The target is the S-layer protein of Lactobacillus acidophilus.

Target sequence: MGHHHHHHHHHHSSGHIEGRHMATTINASSSAINTNTNAKYDVDVTPSVSAVAANTANNTPAIAGNLTGTISASYNGKTYTANLKADTENATITAAGSTTAVKPAELAAGVAYTVTVNDVSFNFGSENAGKTVTLGSANSNVKFTGTNSDNQTETNVSTLKVKLDQNGVASLTNVSIANVYAINTTDNS

Starting minibinder sequence: SEKLRRFRRENYKAIRNIIIDLKSKGETDQASQVFDNLAKQLNPERRKIFFSVLAELMKIEFGL

Predicted complex (target, then binder):
């Protein structure tokens, strides 16, 4: 039975749109608040997830709510990307402080959501088979749920030590991303 | 145009709520990343408006 892994790299440059001026005017005089900055980890997991609010009242045609984005993992200077599917069939959306699932049609602009992406896997390639790596994130909104290298389940942890399988794959029950905000894209044709 | 004015009006409230939420959580240092990521969904015209509104609200909400 043939087994073949291909993983193309997608390099994200830190592109600033015209909003570079705005980013510099945001007075974040406080130090970076990232509870994971002191944690040692081998794999840096980075979400780039966006939400579009539904708008049926003020728009013709109606704007459906949607969730899009990627989850990237950086390991040994290489970047591996898992794309969220359109409609996020493997994701659950909840408002902050709630366990009740929110449908895309219920997404509201300016509201913070937690996105839980189920059955996430990162394929680091067969050259990394059997290695033990620690997953983490510079973004403190990212939590992991899965089986650690000691075969114990950990839930919503900031770092997760995993043993890669014979194909170099880390498989997670989910990745949770807090503070995903929605905006209006009214008439963004 | 009316489309751009409506876009501005609707996103003023949303951006304000996001700023207030980040401030309440002590996470204002994340603001540029949050808004840059959100703005990726917008075309250039709406992106300009979006960041213009953000600049105005940062002055109001943070005294900048």
């Amino acid at each position: 039975m043939g087994h073949h892994h291909h993983h193309h790299h997608h390099h994200h440059s830190s592109g600033h749109i015209e909003g570079r001026h705005m980013a510099t005017t945001i007075n974040a005089s406080s130090s970076a608040i990232n509870t994971n900055t002191n944690a040692k980890y081998d794999v840096d997991v980075t979400p780039s997830v966006s939400a579009v609010a539904a708008n049926t009242a003020n728009n013709t045609p109606a704007i459906a709510g949607n969730l899009t984005g990627t989850i990237s993992a950086s390991y040994n200077g290489k970047t591996y990307t898992a794309n969220l599917k359109a409609d996020t069939e493997n994701a659950t959306i909840t408002a902050a402080g709630s366990t009740t699932a929110v449908k895309p049609a219920e997404l509201a602009a300016g509201v913070a959501y937690t996105v839980t992406v189920n059955d996430v896997s990162f394929n680091f390639g067969s050259e990394n088979a059997g290695k033990t790596v620690t997953l983490g994130s510079a973004n403190s909104n990212v939590k992991f749920t899965g089986t650690n290298s000691d075969n114990q389940t950990e839930t919503n942890v900031s770092t997760l030590k995993v043993k890669l399988d014979q194909n170099g794959v880390a498989s997670l029950t989910n990745v949770s991303i807090a503070n995903v905000y929605a905006i209006n894209t009214t008439d963004n044709s | 145009s009316e489309k751009l004015r409506r876009f501005r009006r609707e996103n003023y409230k949303a951006i304000r709520n996001i700023i207030i939420d980040l401030k309440s959580k002590g996470e204002t240092d994340q603001a540029s990343q949050v808004f840059d990521n959100l703005a990726k969904q917008l075309n250039p015209e709406r992106r300009k408006i979006f960041f213009s509104v953000l600049a105005e609200l940062m002055k109001i909400e943070f005294g900048l």

All structures and binding effects described here are computed predictions rather than measurements.

## Mutant 1

When you put D21Q, D36Q and R47H into the binder, predicted affinity falls steeply. In the baseline, the starting design, D21 hydrogen-bonds to and packs against target Y181, R47 touches target I17, and D36 has no lasting partner. The mutant cannot be placed reliably, so the responsible mutation is unclear.

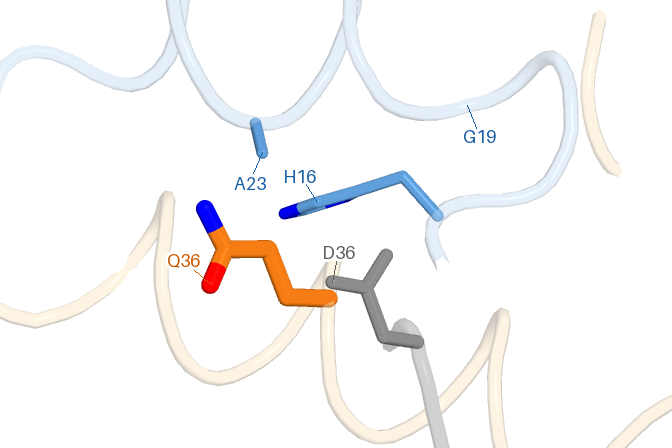
D36Q overlaid on the baseline pose near target H16, G19 and A23, with the old side chain gray, the new one orange and target residues blue. Dashes in these pictures mark polar contacts in a single prediction; the text counts only contacts that most of the models share.

## Mutant 2

Compared with the baseline, the T28K and A39L mutant ranks about equally for predicted binding. T28 only grazes target I26, and neither new side chain engages the target. The binder shifts, losing its R6 salt bridge to target D187 at no apparent net cost. The baseline stays.

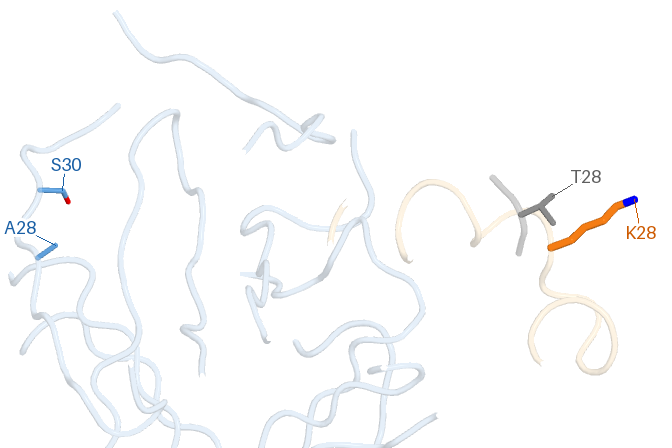
T28K near target A28 and S30.

## Mutant 3

In the D36S and A55M mutant, the modelled interaction is strengthened. Neither new residue contacts the target consistently. Elsewhere, binder Q41 gains a hydrogen bond to target S50, while binder N37 loses one to the target's V49 backbone. These contacts do not clearly explain the gain. Both mutations enter the baseline.

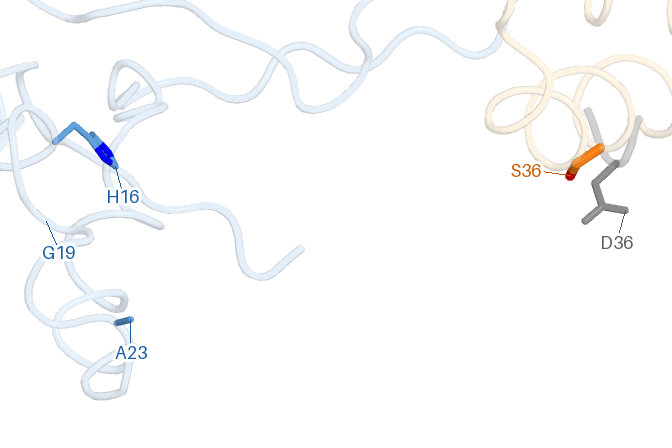
D36S near target H16, G19 and A23.

## Mutant 4

With R6L, L42W and N43S, the predicted hold on the target is far looser. In the baseline, R6 pairs with target D187, L42 rests against target I183, and N43 hydrogen-bonds to target N188. No dependable pose emerges, though the lost charge or tryptophan's bulk could contribute.

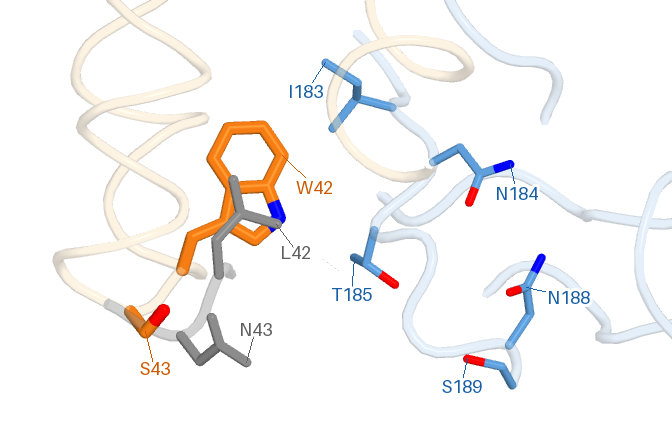
L42W and N43S near target I183, T185 and N188.

## Mutant 5

For R6Q, L38T and F50R, computed binding worsens greatly, and the binder's placement is uncertain. Besides removing the R6 salt bridge, these mutations put polar groups where L38 covers target Y181 and I183 and F50 meets I183. That plausibly spoils a hydrophobic patch.

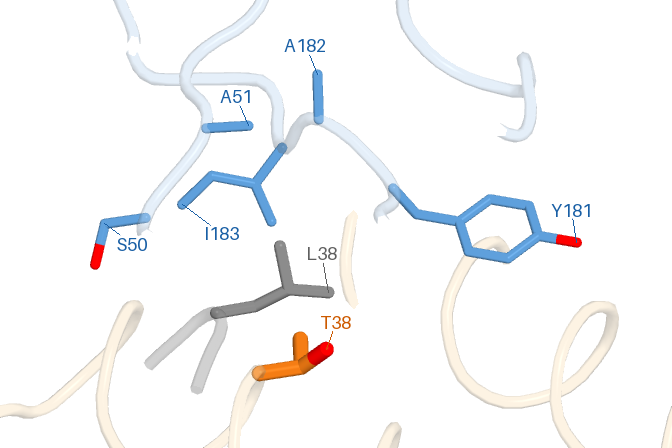
L38T near target Y181, A182 and I183.

## Mutant 6

Together, R6Y, A14R and N43Y seem to hurt predicted binding badly. The baseline's links from R6 to target D187 and from N43 to target N188 are again at stake, and a long arginine replaces an alanine lying against target A109. Crowding is possible, but there is no trustworthy pose to check.

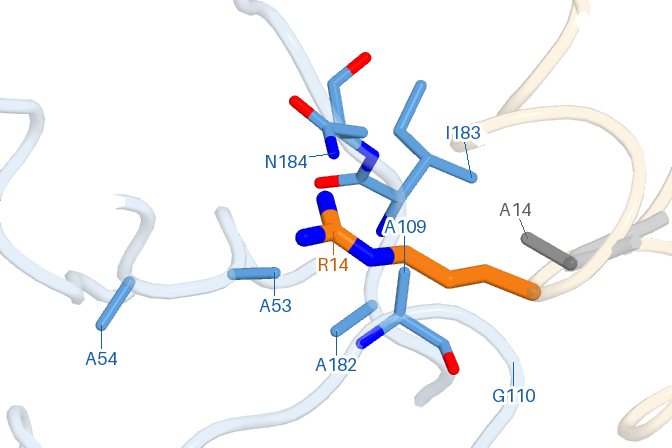
A14R overlaid on the baseline pose near target A109, G110 and N184.

## Mutant 7

Introducing K25E, Q41E and R46K sharply lowers predicted affinity. E25 and E41 keep hydrogen bonds to target N179 and S50, respectively, but position 41 loses its links to target A51 and N188. K46 only brushes the loop where R46 bonded to the target's D187 backbone, perhaps because lysine lacks arginine's broad hydrogen-bonding head. Binder D21 and L22 also stop packing against target Y181.

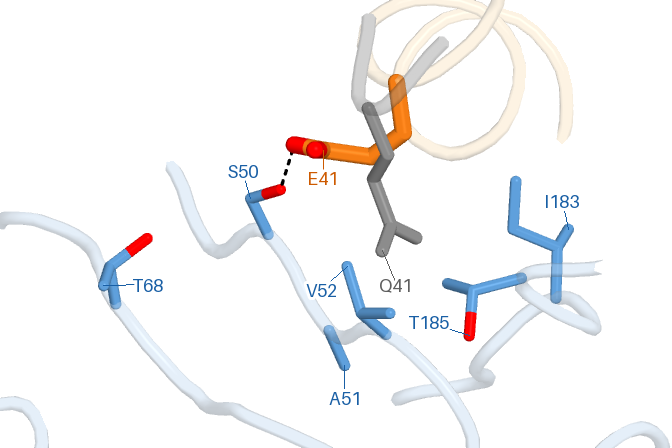
Q41E near target S50, V52 and I183.

## Mutant 8

The Q30Y and L38Y mutant ranks far below the baseline for predicted binding. Y30 trades hydrogen bonds with target N141 and N179 for one to the N179 backbone. Y38 keeps target I183 and reaches the N184 backbone, but leaves Y181. The larger rings may force the accompanying shift, which separates binder N11 from target N184.

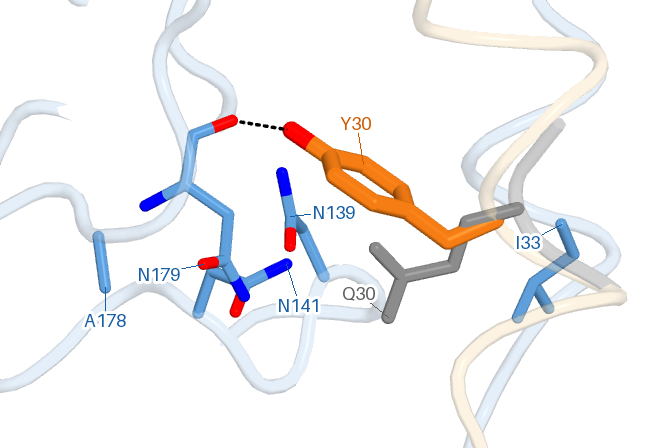
Q30Y near target N141 and N179, with the old binder overlaid on the new pose.

## Mutant 9

In the N11H and N43Q mutant, the computed interaction is weakened. H11 lies against target I183 instead of bonding to the N184 backbone, and Q43 lets go of target N188. The binder moves, and R46 replaces R6 as the salt-bridge partner of target D187. The new contacts apparently fail to repay the losses.

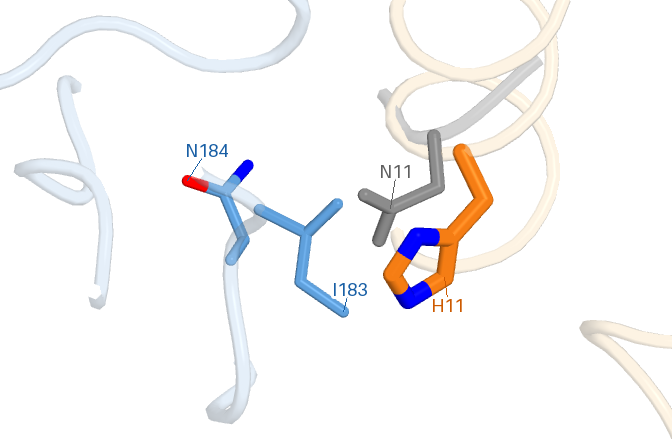
N11H near target I183 and N184, with the old binder overlaid on the new pose.

## Mutant 10

With F7Q, N17R and A31L, the modelled hold is firmer. F7 only skimmed target N184 and T186, whereas Q7 hydrogen-bonds to target D187, suggesting that a polar side chain suits this polar loop. R17 retains the packing against target G110, and L31 makes no lasting contact. Binder R46 gains a bond to the target's N184 backbone as N11 loses its own. All three mutations join the baseline, their separate effects unknown.

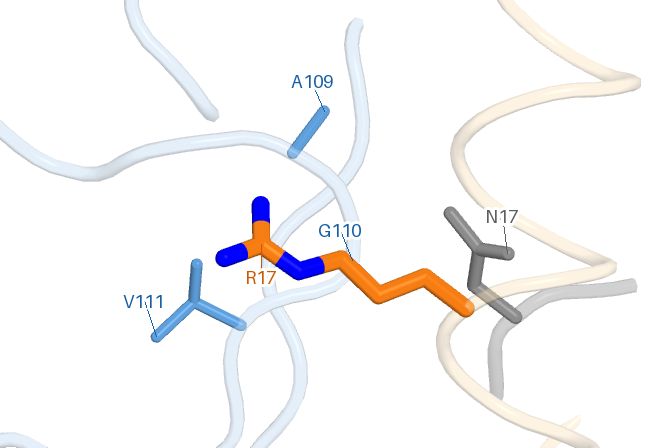
N17R near target A109, G110 and V111.

## Mutant 11

For K25R and R46L, predicted binding worsens markedly. R25 keeps the hydrogen bond to target N179 and adds one to Y181, although binder D21 stops packing on that ring. Leucine cannot reproduce R46's salt bridge to target D187 or its bonds to the N184 and T186 backbone, which is probably the main cost.

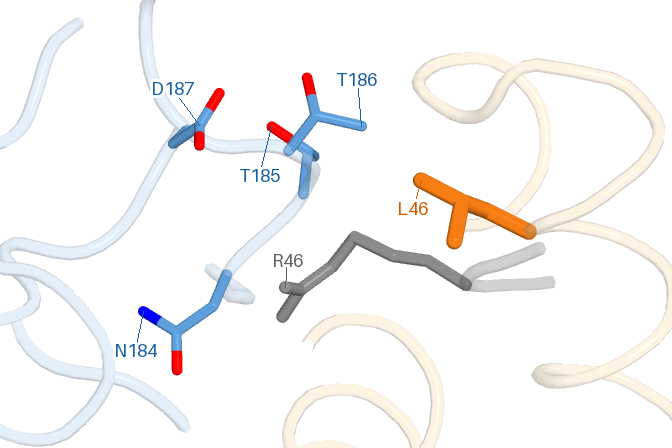
R46L near target N184, T185, T186 and D187.

## Mutant 12

Q30N and V34A together appear very harmful to modelled binding. Each shortens a side chain: N30 no longer reaches target N141 and N179, and A34 loses valine's contact with target Y181. Reach may matter at either position.

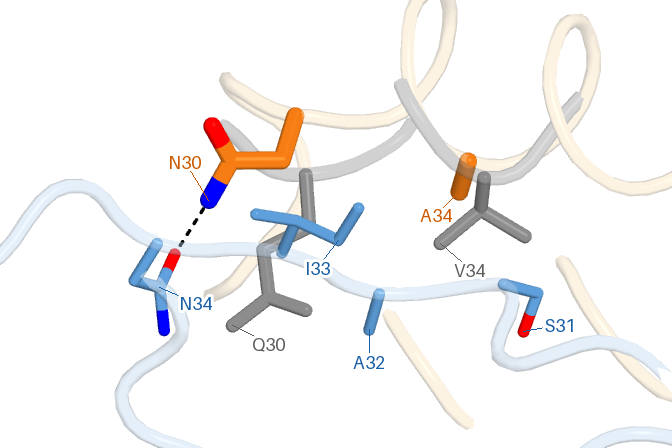
Q30N and V34A near target S31, A32, I33 and N34, with the old binder overlaid on the new pose.

## Mutant 13

When you put K3F, E10R and K25R into the binder, predicted affinity drops substantially. F3, like lysine, hardly meets target D187. R10 keeps the bond to target N184 and adds backbone bonds, while R25 again reaches target Y181. However, binder A14, I18 and Q30 lose contacts with target A109, G110 and N179, respectively. The added hydrogen bonds may come at the expense of overall fit.

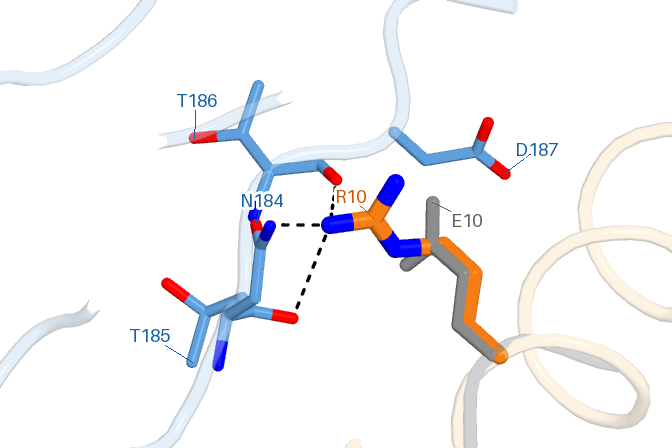
E10R near target N184, T186 and D187, with the old binder overlaid on the new pose.

## Mutant 14

The A14E and R46D mutant ranks far lower for computed binding and yields no reliable pose. Glutamate adds bulk and charge where A14 meets target A109. Aspartate puts a negative charge where R46 paired with target D187, so repulsion is plausible.

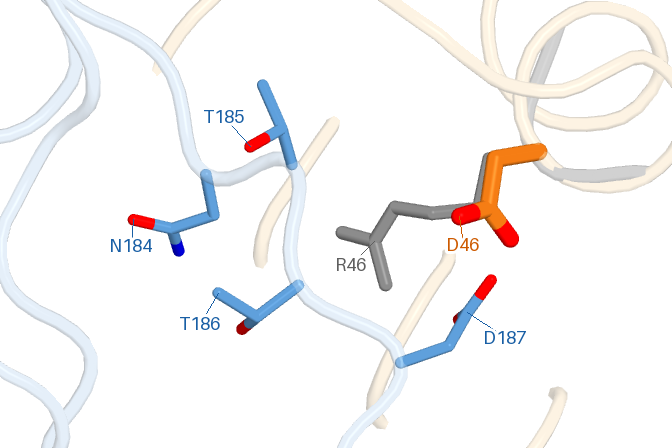
R46D overlaid on the baseline pose near target N184, T185, T186 and D187.

## Mutant 15

In the E10G and Q41G mutant, the predicted interaction is greatly weakened. Removing these side chains loses the hydrogen bond to target N184 and most of the contact with target S50. The binder shifts, and its A14 leaves target A109. Glycine may also destabilize the two helices involved.

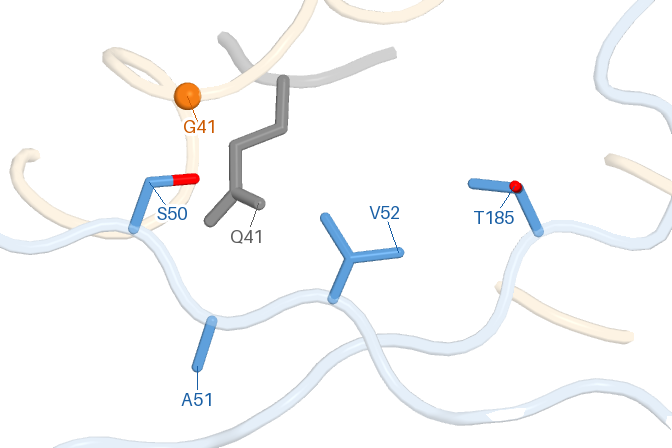
Q41G near target S50, A51 and V52.

## Mutant 16

With E10Q and V34T, the computed hold is firmer. Q10 hydrogen-bonds to target N55 instead of N184, and removing a negative charge near target D187 may help. T34, branched like valine, preserves the packing against target Y181 that alanine lost. Both mutations enter the baseline, though neither is tested alone.

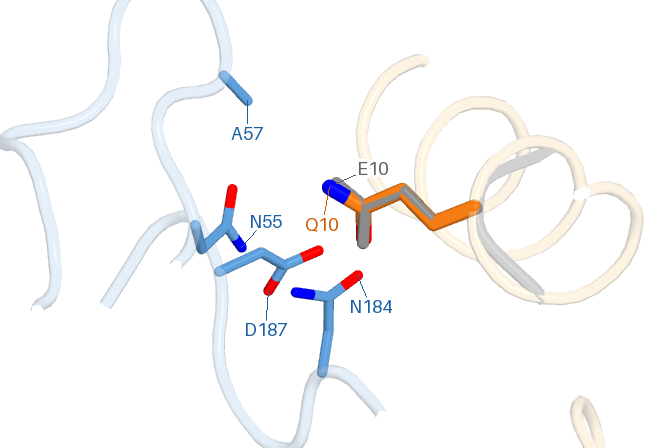
E10Q near target N55, N184 and D187, with the old binder overlaid on the new pose.

## Mutant 17

For K25M and Q41F, predicted binding worsens severely. Methionine cannot supply K25's hydrogen bond to target N179, and phenylalanine may be too bulky where Q41 meets target S50. Without a credible pose, both explanations remain tentative.

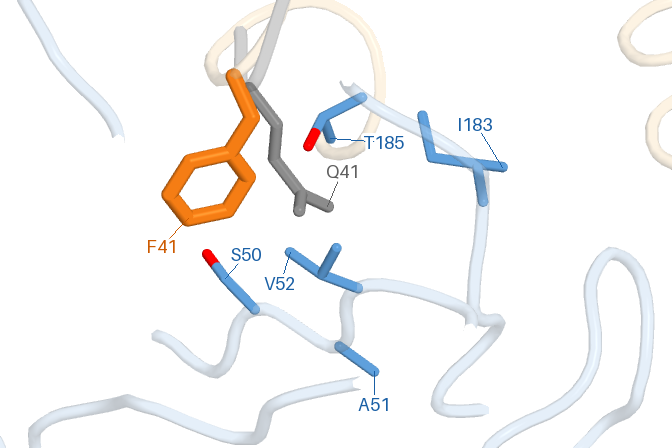
Q41F overlaid on the baseline pose near target S50, V52 and I183.

## What the target wants

The best design is mutant 16, carrying F7Q, E10Q, N17R, A31L, V34T, D36S and A55M. It has a confidently modelled interface and ranks far above the start for predicted binding.

Final sequence: SEKLRRQRRQNYKAIRRIIIDLKSKGETDQLSQTFSNLAKQLNPERRKIFFSVLMELMKIEFGL

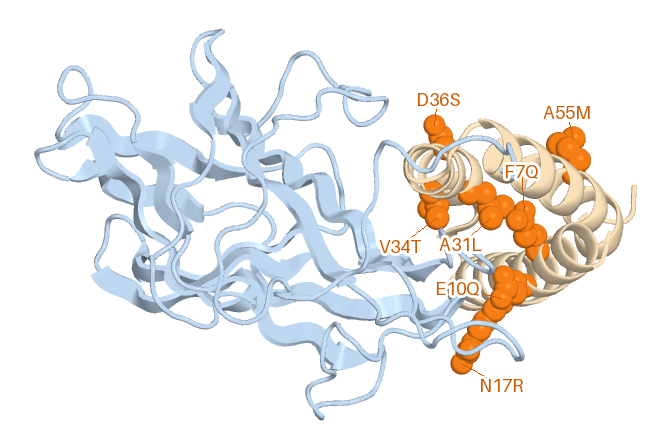
The final complex, with the target pale blue, the binder pale orange and side chains that differ from the start as orange spheres.

The predictions favor close packing around target Y181 and I183. Binder I18, L22, L38 and L42 supply aliphatic side chains, joined by branched T34, while D21 hydrogen-bonds to the tyrosine. Nearby, small A14 fits against target A109, and R17 against target G110.

Around this patch, the favored binder residues are polar and long enough to reach their partners. K25, E27 and Q30 bond to target N179, with Q30 also reaching N141. Q10 bonds to target N55, and Q41 rests against target S50. R46 grips the target's T185–D187 loop through packing, backbone hydrogen bonding and a salt bridge.

Since every mutant combines mutations, the warnings for single positions are inferences. In the binder, the predictions discourage replacing R46, K25 or Q41, placing large charged residues at 14, shortening 30 and 34, putting threonine or tyrosine at 38, and introducing glycine or arginine at 10.